The target was a DUF982 domain-containing protein from Phyllobacterium. Its site consisted mostly of loops, with small contributions from a strand and from helices, and offered acidic, basic and hydrophobic side chains. The binder was an antibody Fv. All structures and changes in binding described here came from prediction, not experiment.

Target sequence: MRDLPFPYVTIETEQLGGTRNISSVEEAADFLEMYWPIKKGEKFVEAKQACIEALEGKIMCTAARSAFIEAAKEADIYVAEKRL

Starting design: VH: QVQLQQSDAELVKPGASVKISCKASGYTLTGNRMHWAKQKPEQGLEWIGYINFNSGTIKYNEKFKGKATLTADKSSSTAYMQLNSLTSEDSAVYFCKRTGNPHWGQGTTLTVSS VL: DIQMTQSPASLSVSVGETVTITCRASENVGLNLAWYQQKQGKSPQLLVYAVSKLADGVPSRFSGSGSGTQYSLKINSLQSEDFGSYYCQHSADTPRTFGGGTRLEIK

Backbone model:
């Protein structure tokens, strides 16, 4: 099962068939680490940290999700998010 | 299946401008970024930049700022690249490629005659 | 900018041989590396994405590997239809850059 699930966020990928739905903190952390399309970004750094803290139980998974969305917008790969 | 159809080859004079188009068809719900690349005869590929149909974001390779201007018409799924102040160094084949699509456009050959 | 240094620039080999093409990145590109094949007069075609994943329809004699800054494309048991040019490309930052290319010629 996915670790620390959250309502999906749809991002555009360069190498993974166009778009991908990210629906957990673990999945977001993996994507930030291995597939991110920029080397620098304030929101990118904040999202990596937020995912670590959520996995450690220090913040809610929804807070890590919000940070991931902001990073995706910064990197110009944000497409959509599941509401409610 | 996604197809990218580029405009026809161009023969132009130095100092002129040209606008190359790339129309996507058969696309459903993938890939918002259209990338452009340049290839001179018997040389490698250079990435020019992309335009995002959804966000309107444009990113350029610094080498092409001022040379290339990227625009898009979301309603027709068509991206455009205008090349300005043409010189013989701009003679090349130009390709478009949309994110998530393994197939590039067929290429548009630009010849700048001296 | 991240530079991709590709070698060799050209290679003349016989059908049935095994070929390895390398790309070195000036910075860690992680899994953001693809390989393209370009036949003369044609558009590039994706061979490998995410370092090691084959695009649909690509024969299993092609394989990609590597991590960090060092990457390879291997062609086992070369076939006559494999000659052409090969390019690596990273997508880990702006600008994207290509390797200088490898022209593969059949001896």
């Amino acid at each position: 099962m996915r670790d620390l699930p959250f309502p999906y966020v749809t991002i555009e990928t360069e190498q993974l068939g166009g778009t991908r739905n990210i629906s957990s903190v673990e999945e977001a952390a993996d994507f930030l680490e291995m597939y991110w399309p920029i080397k620098k970004g304030e929101k990118f750094v904040e999202a990596k940290q937020a995912c670590i803290e959520a996995l450690e139980g220090k913040i809610m998974c929804t807070a890590a999700r919000s940070a991931f969305i902001e990073a995706a917008k910064e990197a110009d790969i944000y497409v959509a998010e599941k509401r409610l | 299946q996604v197809q990218l159809q580029q405009s026809d080859a161009e023969l132009v004079k130095p100092g002129a401008s040209v606008k190359i188009s790339c129309k996507a068809s058969g696309y459903t719900l993938t890939g918002n970024r259209m990338h452009w690349a340049k290839q001179k005869p018997e040389q490698g590929l250079e990435w020019i930049g992309y335009i995002n149909f959804n966000s309107g974001t444009i990113k350029y390779n610094e080498k092409f700022k001022g040379k290339a201007t990227l625009t898009a018409d979301k309603s027709s799924s068509t991206a455009y690249m205008q090349l300005n102040s043409l010189t013989s160094e701009d003679s090349a084949v130009y390709f478009c490629k949309r994110t998530g699509n393994p197939h590039w456009g067929q290429g548009t050959t630009l010849t700048v005659s001296s | 900018d991240i530079q991709m240094t590709q070698s060799p620039a050209s290679l003349s080999v016989s059908v049935g041989e095994t070929v390895t093409i390398t790309c070195r990145a000036s910075e860690n590109v992680g899994l953001n590396l693809a390989w393209y094949q370009q036949k003369q007069g044609k558009s590039p075609q994706l061979l490998v994405y995410a370092v090691s994943k084959l695009a649909d329809g690509v024969p299993s004699r092609f394989s990609g590997s590597g991590s960090g800054t060092q990457y390879s494309l291997k062609i086992n048991s070369l076939q006559s239809e494999d000659f052409g040019s090969y390019y690596c490309q990273h997508s880990a930052d702006t600008p994207r850059t290509f390797g200088g290319g490898t022209r593969l010629e059949i001896k």

Numbering is sequential along each chain. Binder residues are marked HC (heavy chain) or LC (light chain), and unmarked residues belong to the target. At the start, the heavy chain reached Glu12, Glu14 and Asp76, while the light chain met Glu14 to Leu16 and the stretch from Met34 to Lys39. Each variant was compared with the parent, the best design up to that point.

The first variant had glutamate in place of HC Thr30, histidine in place of HC Gly100 and arginine in place of LC Leu33. Predicted binding was greatly reduced. All three original residues had only grazed the target, and of the replacements only the histidine settled against it, at Gly17. Despite new polar contacts elsewhere, HC Arg33 lost its packing and backbone hydrogen bond with Glu12, and LC Asn28 lost its bond to Lys39. No single edit could be blamed.

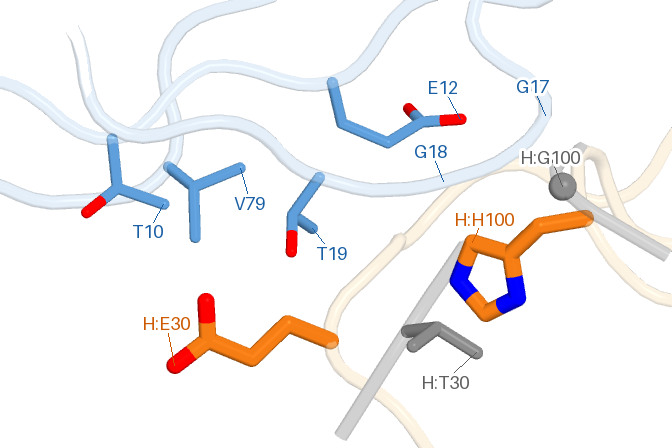
Histidine in place of HC Gly100 and glutamate in place of HC Thr30 near Glu12, Gly17, Gly18 and Thr19, with old side chains gray, new ones orange and target residues blue. These views use one predicted model apiece and draw its polar contacts as dashes; the discussion ignores those that don't recur across predictions.

With leucine in place of HC Asn32, computed binding went up. The asparagine had held Glu12 through a backbone hydrogen bond, which did not need a polar side chain. Leucine kept that bond and also lay against Glu12, probably covering the nonpolar stem of the glutamate. This variant became the parent.

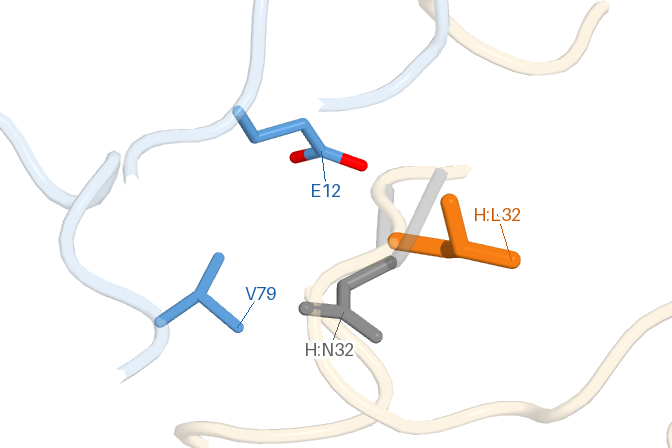
Leucine in place of HC Asn32, with Glu12 and Val79.

Asparagine in place of HC Thr30, methionine in place of HC Leu32 and methionine in place of LC Leu31 together improved predicted binding. HC position 30 made no lasting contact before or after. HC Met32 still rested on Glu12, though without the backbone bond, and LC Met31 preserved both the main-chain hydrogen bond to Met34 and the packing against Met34 and Tyr35. These contacts did not explain the gain, but all three edits were carried forward.

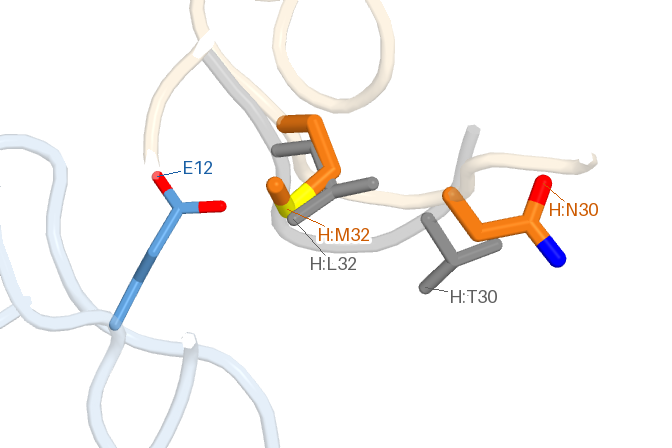
Methionine in place of HC Leu32 and asparagine in place of HC Thr30, with Glu12.

Leucine in place of LC Met31, phenylalanine in place of LC Asn32 and serine in place of LC Ala92 were predicted to destabilize the complex severely. The variant could not be placed reliably on the target. Leucine had served at LC position 31 before, so suspicion fell on the other edits. In particular, phenylalanine could not reproduce the hydrogen bonds from LC Asn32 to the backbone of Tyr35 and Trp36.

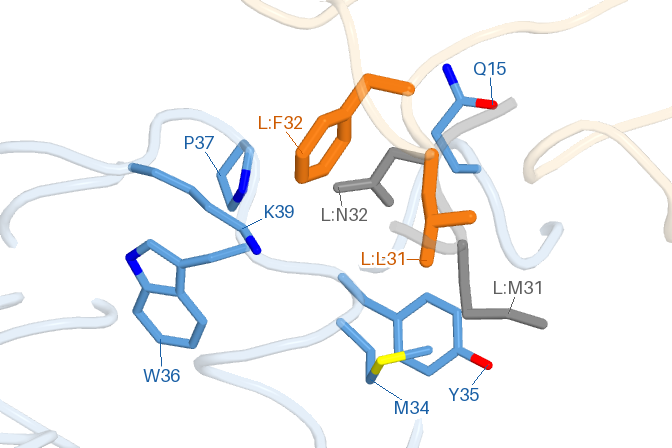
Phenylalanine in place of LC Asn32 and leucine in place of LC Met31, with Gln15 and Met34 to Pro37.

Tryptophan in place of HC Tyr50 reduced predicted binding. Like the tyrosine, it touched Asp76 and hydrogen-bonded to it, and its larger ring also reached Ile38. Although further contacts formed elsewhere, HC Thr57 lost its bond to Asp76. The extra bulk may have disturbed the polar groups arranged around that aspartate.

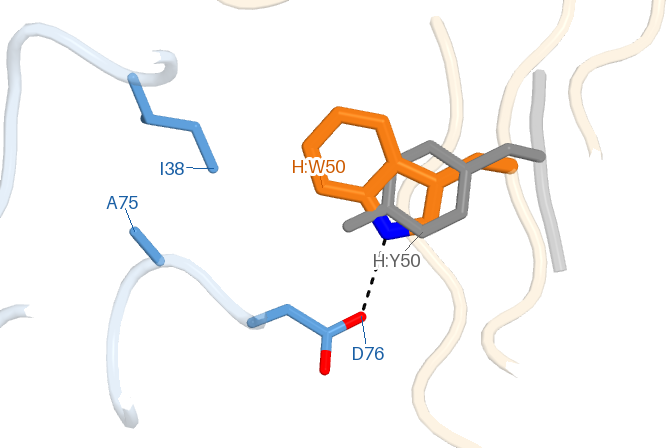
Tryptophan in place of HC Tyr50, with Ile38, Ala75 and Asp76.

Computed binding went down sharply with isoleucine in place of LC Met31. The new side chain still met Met34 and Tyr35, but the main-chain bond to Met34 disappeared, as did the packing of LC Asn32 against Tyr35 and contacts at Glu12 and Lys39. Isoleucine branches right beside the backbone, unlike leucine or methionine, and may have kept the two main chains from approaching closely.

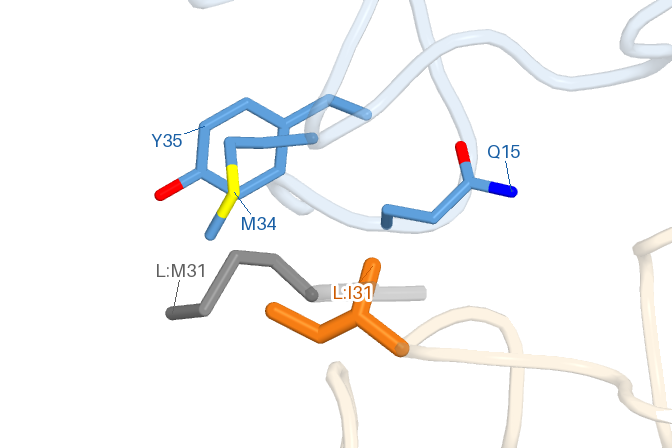
Isoleucine in place of LC Met31, with Gln15, Met34 and Tyr35.

The next variant combined threonine in place of LC Gly30, alanine in place of LC Met31 and aspartate in place of LC Asn32. The set was predicted to be very damaging. Alanine retained the main-chain bond to Met34 but no longer reached Tyr35. Aspartate gave up the asparagine's bonds to the target backbone and brought a negative charge close to Glu14, a likely source of repulsion. The threonine leaned on Lys39, while LC Asn28 and LC Asp93 lost their hold on it.

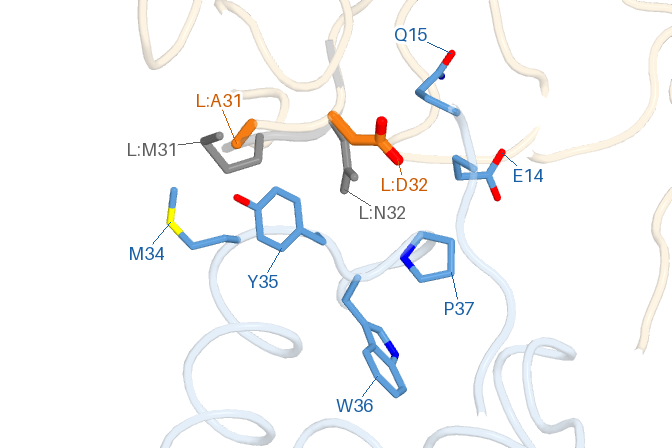
Aspartate in place of LC Asn32 and alanine in place of LC Met31, with Glu14, Gln15 and Met34 to Pro37.

Glutamate in place of LC Met31, lysine in place of LC Ala50 and asparagine in place of LC Asp93 greatly reduced predicted binding. No dependable arrangement of the complex emerged, so the new contacts were unknown. The edits put charges at two formerly nonpolar positions beside Tyr35 and removed one beside Lys39, and any of these changes could have contributed.

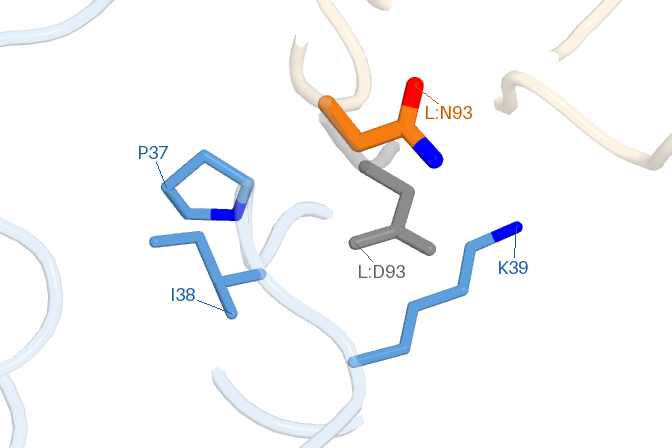
Asparagine in place of LC Asp93, with Pro37, Ile38 and Lys39.

Phenylalanine in place of LC Asp93, as the only edit, was predicted to destabilize the complex strongly. The aspartate had lain along Lys39, hydrogen-bonded to its backbone and made a main-chain bond with Pro37. Phenylalanine kept the packing and the Pro37 bond, but its ring could not bond to the Lys39 backbone, and LC Asn28 also let go of that residue. Packing alone apparently could not replace a short polar side chain here.

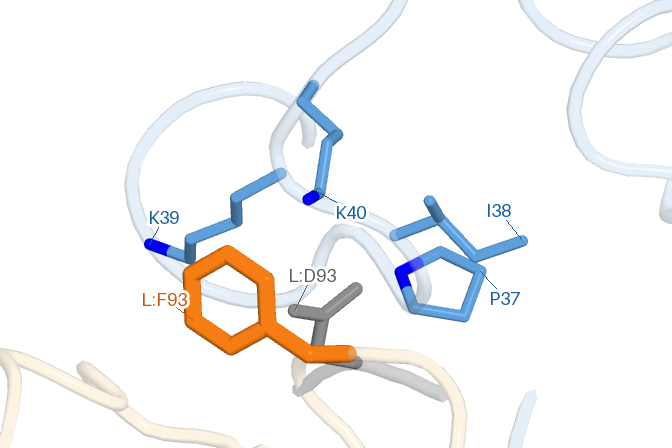
Phenylalanine in place of LC Asp93, with Pro37 to Lys40.

With serine in place of both LC Asn32 and LC Ala92, and tyrosine in place of LC Asp93, computed binding fell steeply. The serines only brushed the target, leaving the asparagine's bonds to Tyr35 and Trp36 unreplaced. Tyrosine rested against Lys39 but made neither of the aspartate's hydrogen bonds. LC Asn28 and LC Met31 lost their backbone bonds too, suggesting that this whole edge of the interface had loosened.

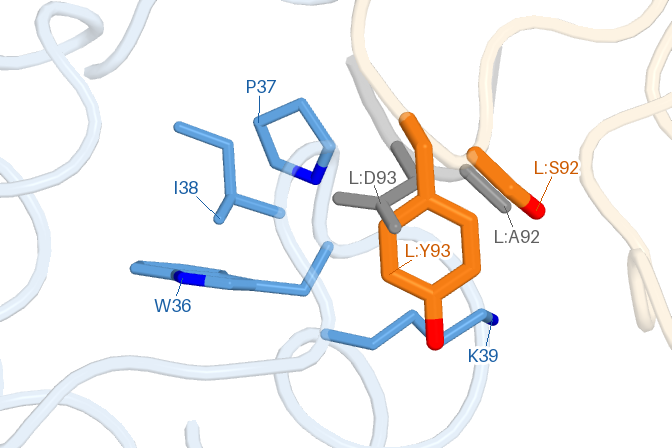
Tyrosine in place of LC Asp93 and serine in place of LC Ala92, with Trp36 to Lys39.

Aspartate in place of HC Asn52, serine in place of LC Asn28 and glutamate in place of LC Asp93 were predicted to be highly damaging. How this variant would sit on the target remained uncertain. HC Asn52 had hydrogen-bonded to Asp76, which an aspartate would be expected to repel. The other edits altered side-chain length at two positions that had engaged Lys39, so even chemically modest changes could not be assumed harmless.

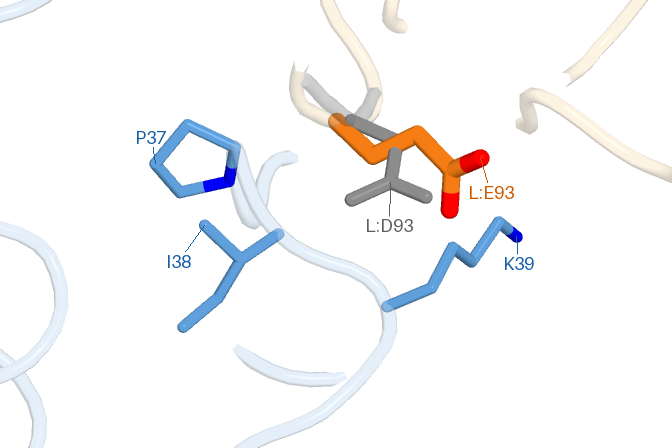
Glutamate in place of LC Asp93, overlaid on the parent's pose, with Pro37, Ile38 and Lys39.

Predicted binding was reduced by threonine in place of HC Gly31, serine in place of HC Thr57 and aspartate in place of HC Thr99. The new threonine added packing against Glu12 and Gly18, while the serine kept the bond to Asp76 but lost the packing. HC Thr99 had nestled against Glu12 and Glu14 and hydrogen-bonded to Glu12. Aspartate occupied the same spot without that bond and set a like charge beside both glutamates, plausibly accounting for part of the loss.

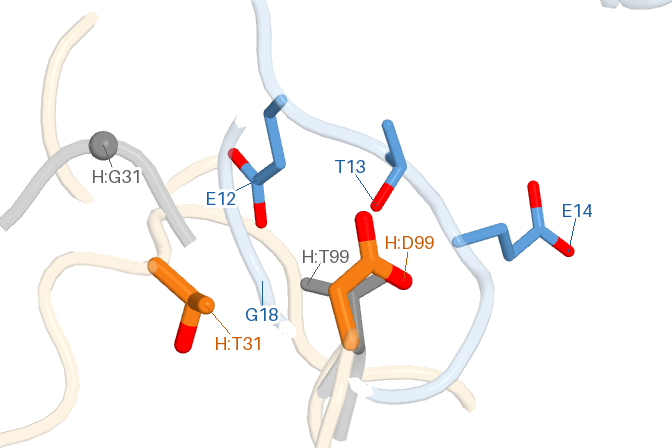
Aspartate in place of HC Thr99 and threonine in place of HC Gly31, with Glu12 to Glu14 and Gly18.

Leucine in place of HC Thr99, arginine in place of LC Ser91 and methionine in place of LC Arg96 sent computed binding far down. The new arginine formed a salt bridge with Glu14, but the bridges from LC position 96 and HC Arg33 to that residue vanished. Leucine touched Glu12 without bonding to it, and the binder shifted on the target. Supplying the positive charge from another position did not preserve the original arrangement.

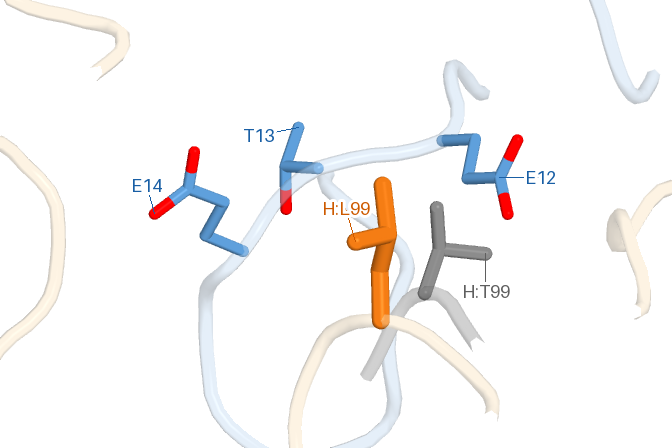
Leucine in place of HC Thr99, with Glu12, Thr13 and Glu14.

Histidine in place of HC Thr99 was, by itself, predicted to destabilize the complex markedly. The ring still contacted both glutamates, but it hydrogen-bonded to the backbone of Thr13 instead of to Glu12. This suggested that the size of the side chain and the partner of its bond mattered more than polarity alone.

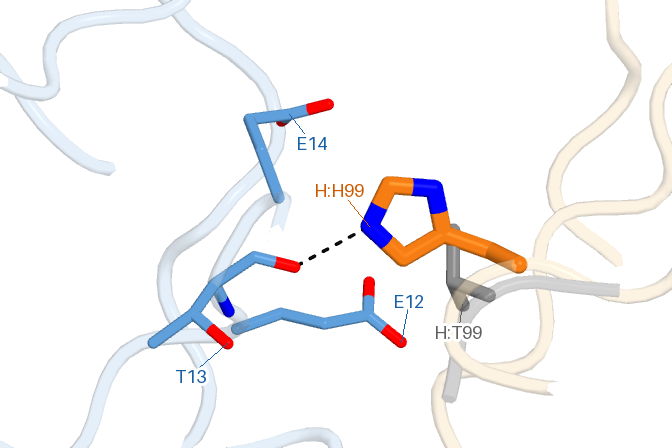
Histidine in place of HC Thr99, with Glu12, Thr13 and Glu14.

Another variant carried asparagine in place of LC Ala34, glycine in place of LC Ala50 and proline in place of LC Asp93. Its predicted binding was much reduced. The alanines had made only glancing contact, and their replacements added little. Proline, which has neither a backbone NH nor a polar side chain, lost the bonds to Pro37 and Lys39. The binder also moved, giving up the bond from LC Met31 to Met34 and the packing of LC Asn32 against Tyr35.

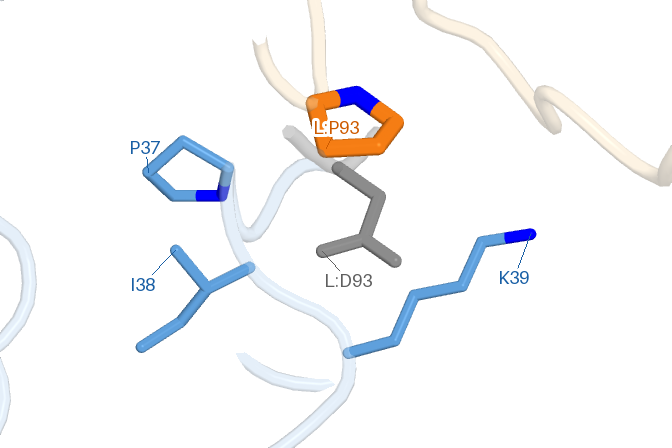
Proline in place of LC Asp93, with Pro37, Ile38 and Lys39.

When methionine stood in place of HC Thr99, computed binding dropped a long way. It lay against Glu14 but lost both the packing and the hydrogen bond with Glu12. HC Arg33 gained contacts with Glu12, which apparently did not compensate for the missing threonine hydroxyl.

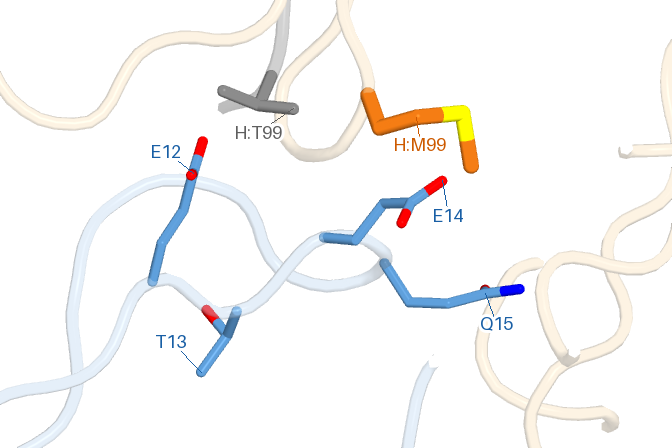
Methionine in place of HC Thr99, with Glu12 to Gln15.

Lysine in place of HC Thr99 was predicted to be severely damaging. It formed a salt bridge with Glu14, as its charge would suggest, but left Glu12, and HC Thr57 lost its bond to Asp76. With HC Arg33 and LC Arg96 already pairing with Glu14, another positive charge probably offered little. Like every other replacement tried here, lysine lacked the threonine's hydrogen bond to Glu12.

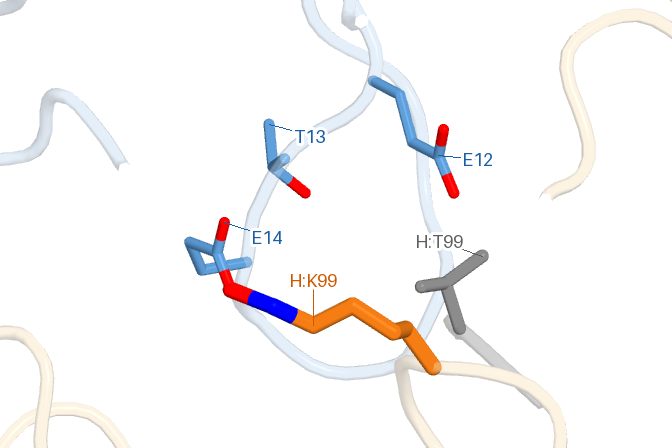
Lysine in place of HC Thr99, with Glu12, Thr13 and Glu14.

The best design overall was therefore the third variant, with HC Asn30, HC Met32 and LC Met31. Its predicted binding was improved over the start, and its interface was modelled with confidence.

Final design: VH: QVQLQQSDAELVKPGASVKISCKASGYTLNGMRMHWAKQKPEQGLEWIGYINFNSGTIKYNEKFKGKATLTADKSSSTAYMQLNSLTSEDSAVYFCKRTGNPHWGQGTTLTVSS VL: DIQMTQSPASLSVSVGETVTITCRASENVGMNLAWYQQKQGKSPQLLVYAVSKLADGVPSRFSGSGSGTQYSLKINSLQSEDFGSYYCQHSADTPRTFGGGTRLEIK

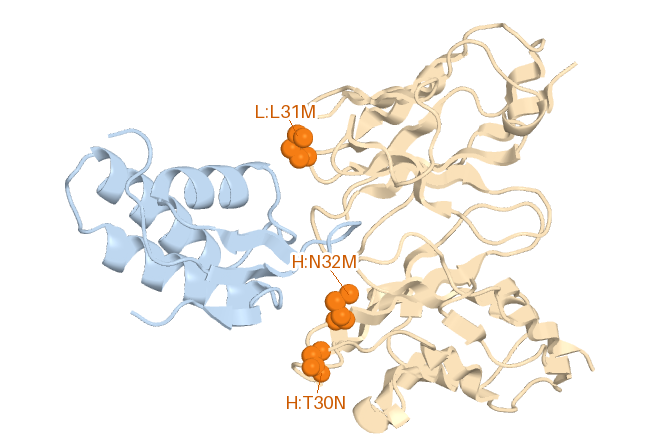
The whole final complex, with the target pale blue, the binder pale orange and side chains that differ from the start shown as orange spheres.

For this target, the predictions favored a precise fit around Glu12 and Glu14: a small hydroxyl side chain at HC Thr99, salt bridges from HC Arg33 and LC Arg96, and leucine or methionine at HC position 32. Asp76 was served by the neutral hydrogen-bond donors HC Tyr50, HC Asn52, HC Ser55 and HC Thr57. Gln15 and Leu16 were covered by LC Tyr36, LC Leu46, LC Tyr49 and HC Pro102, none of which was varied.

Along Met34 to Lys39, the predictions favored hydrogen bonds to the target's backbone. These came from LC Asn32, LC Asp93 and the main chain at LC position 31, where a hydrophobic side chain without a branch beside the backbone fitted best, while LC Asn28 helped hold Lys39. They argued against larger residues at HC positions 50 and 99, isoleucine at LC position 31 and an aromatic ring at LC position 93. Less certainly, because those edits came in groups, they also disfavored proline at LC position 93 and new negative charges near Glu12, Glu14 or Asp76. Added packing was favored where the existing hydrogen bonds survived, and an extra salt bridge did not make up for losing them.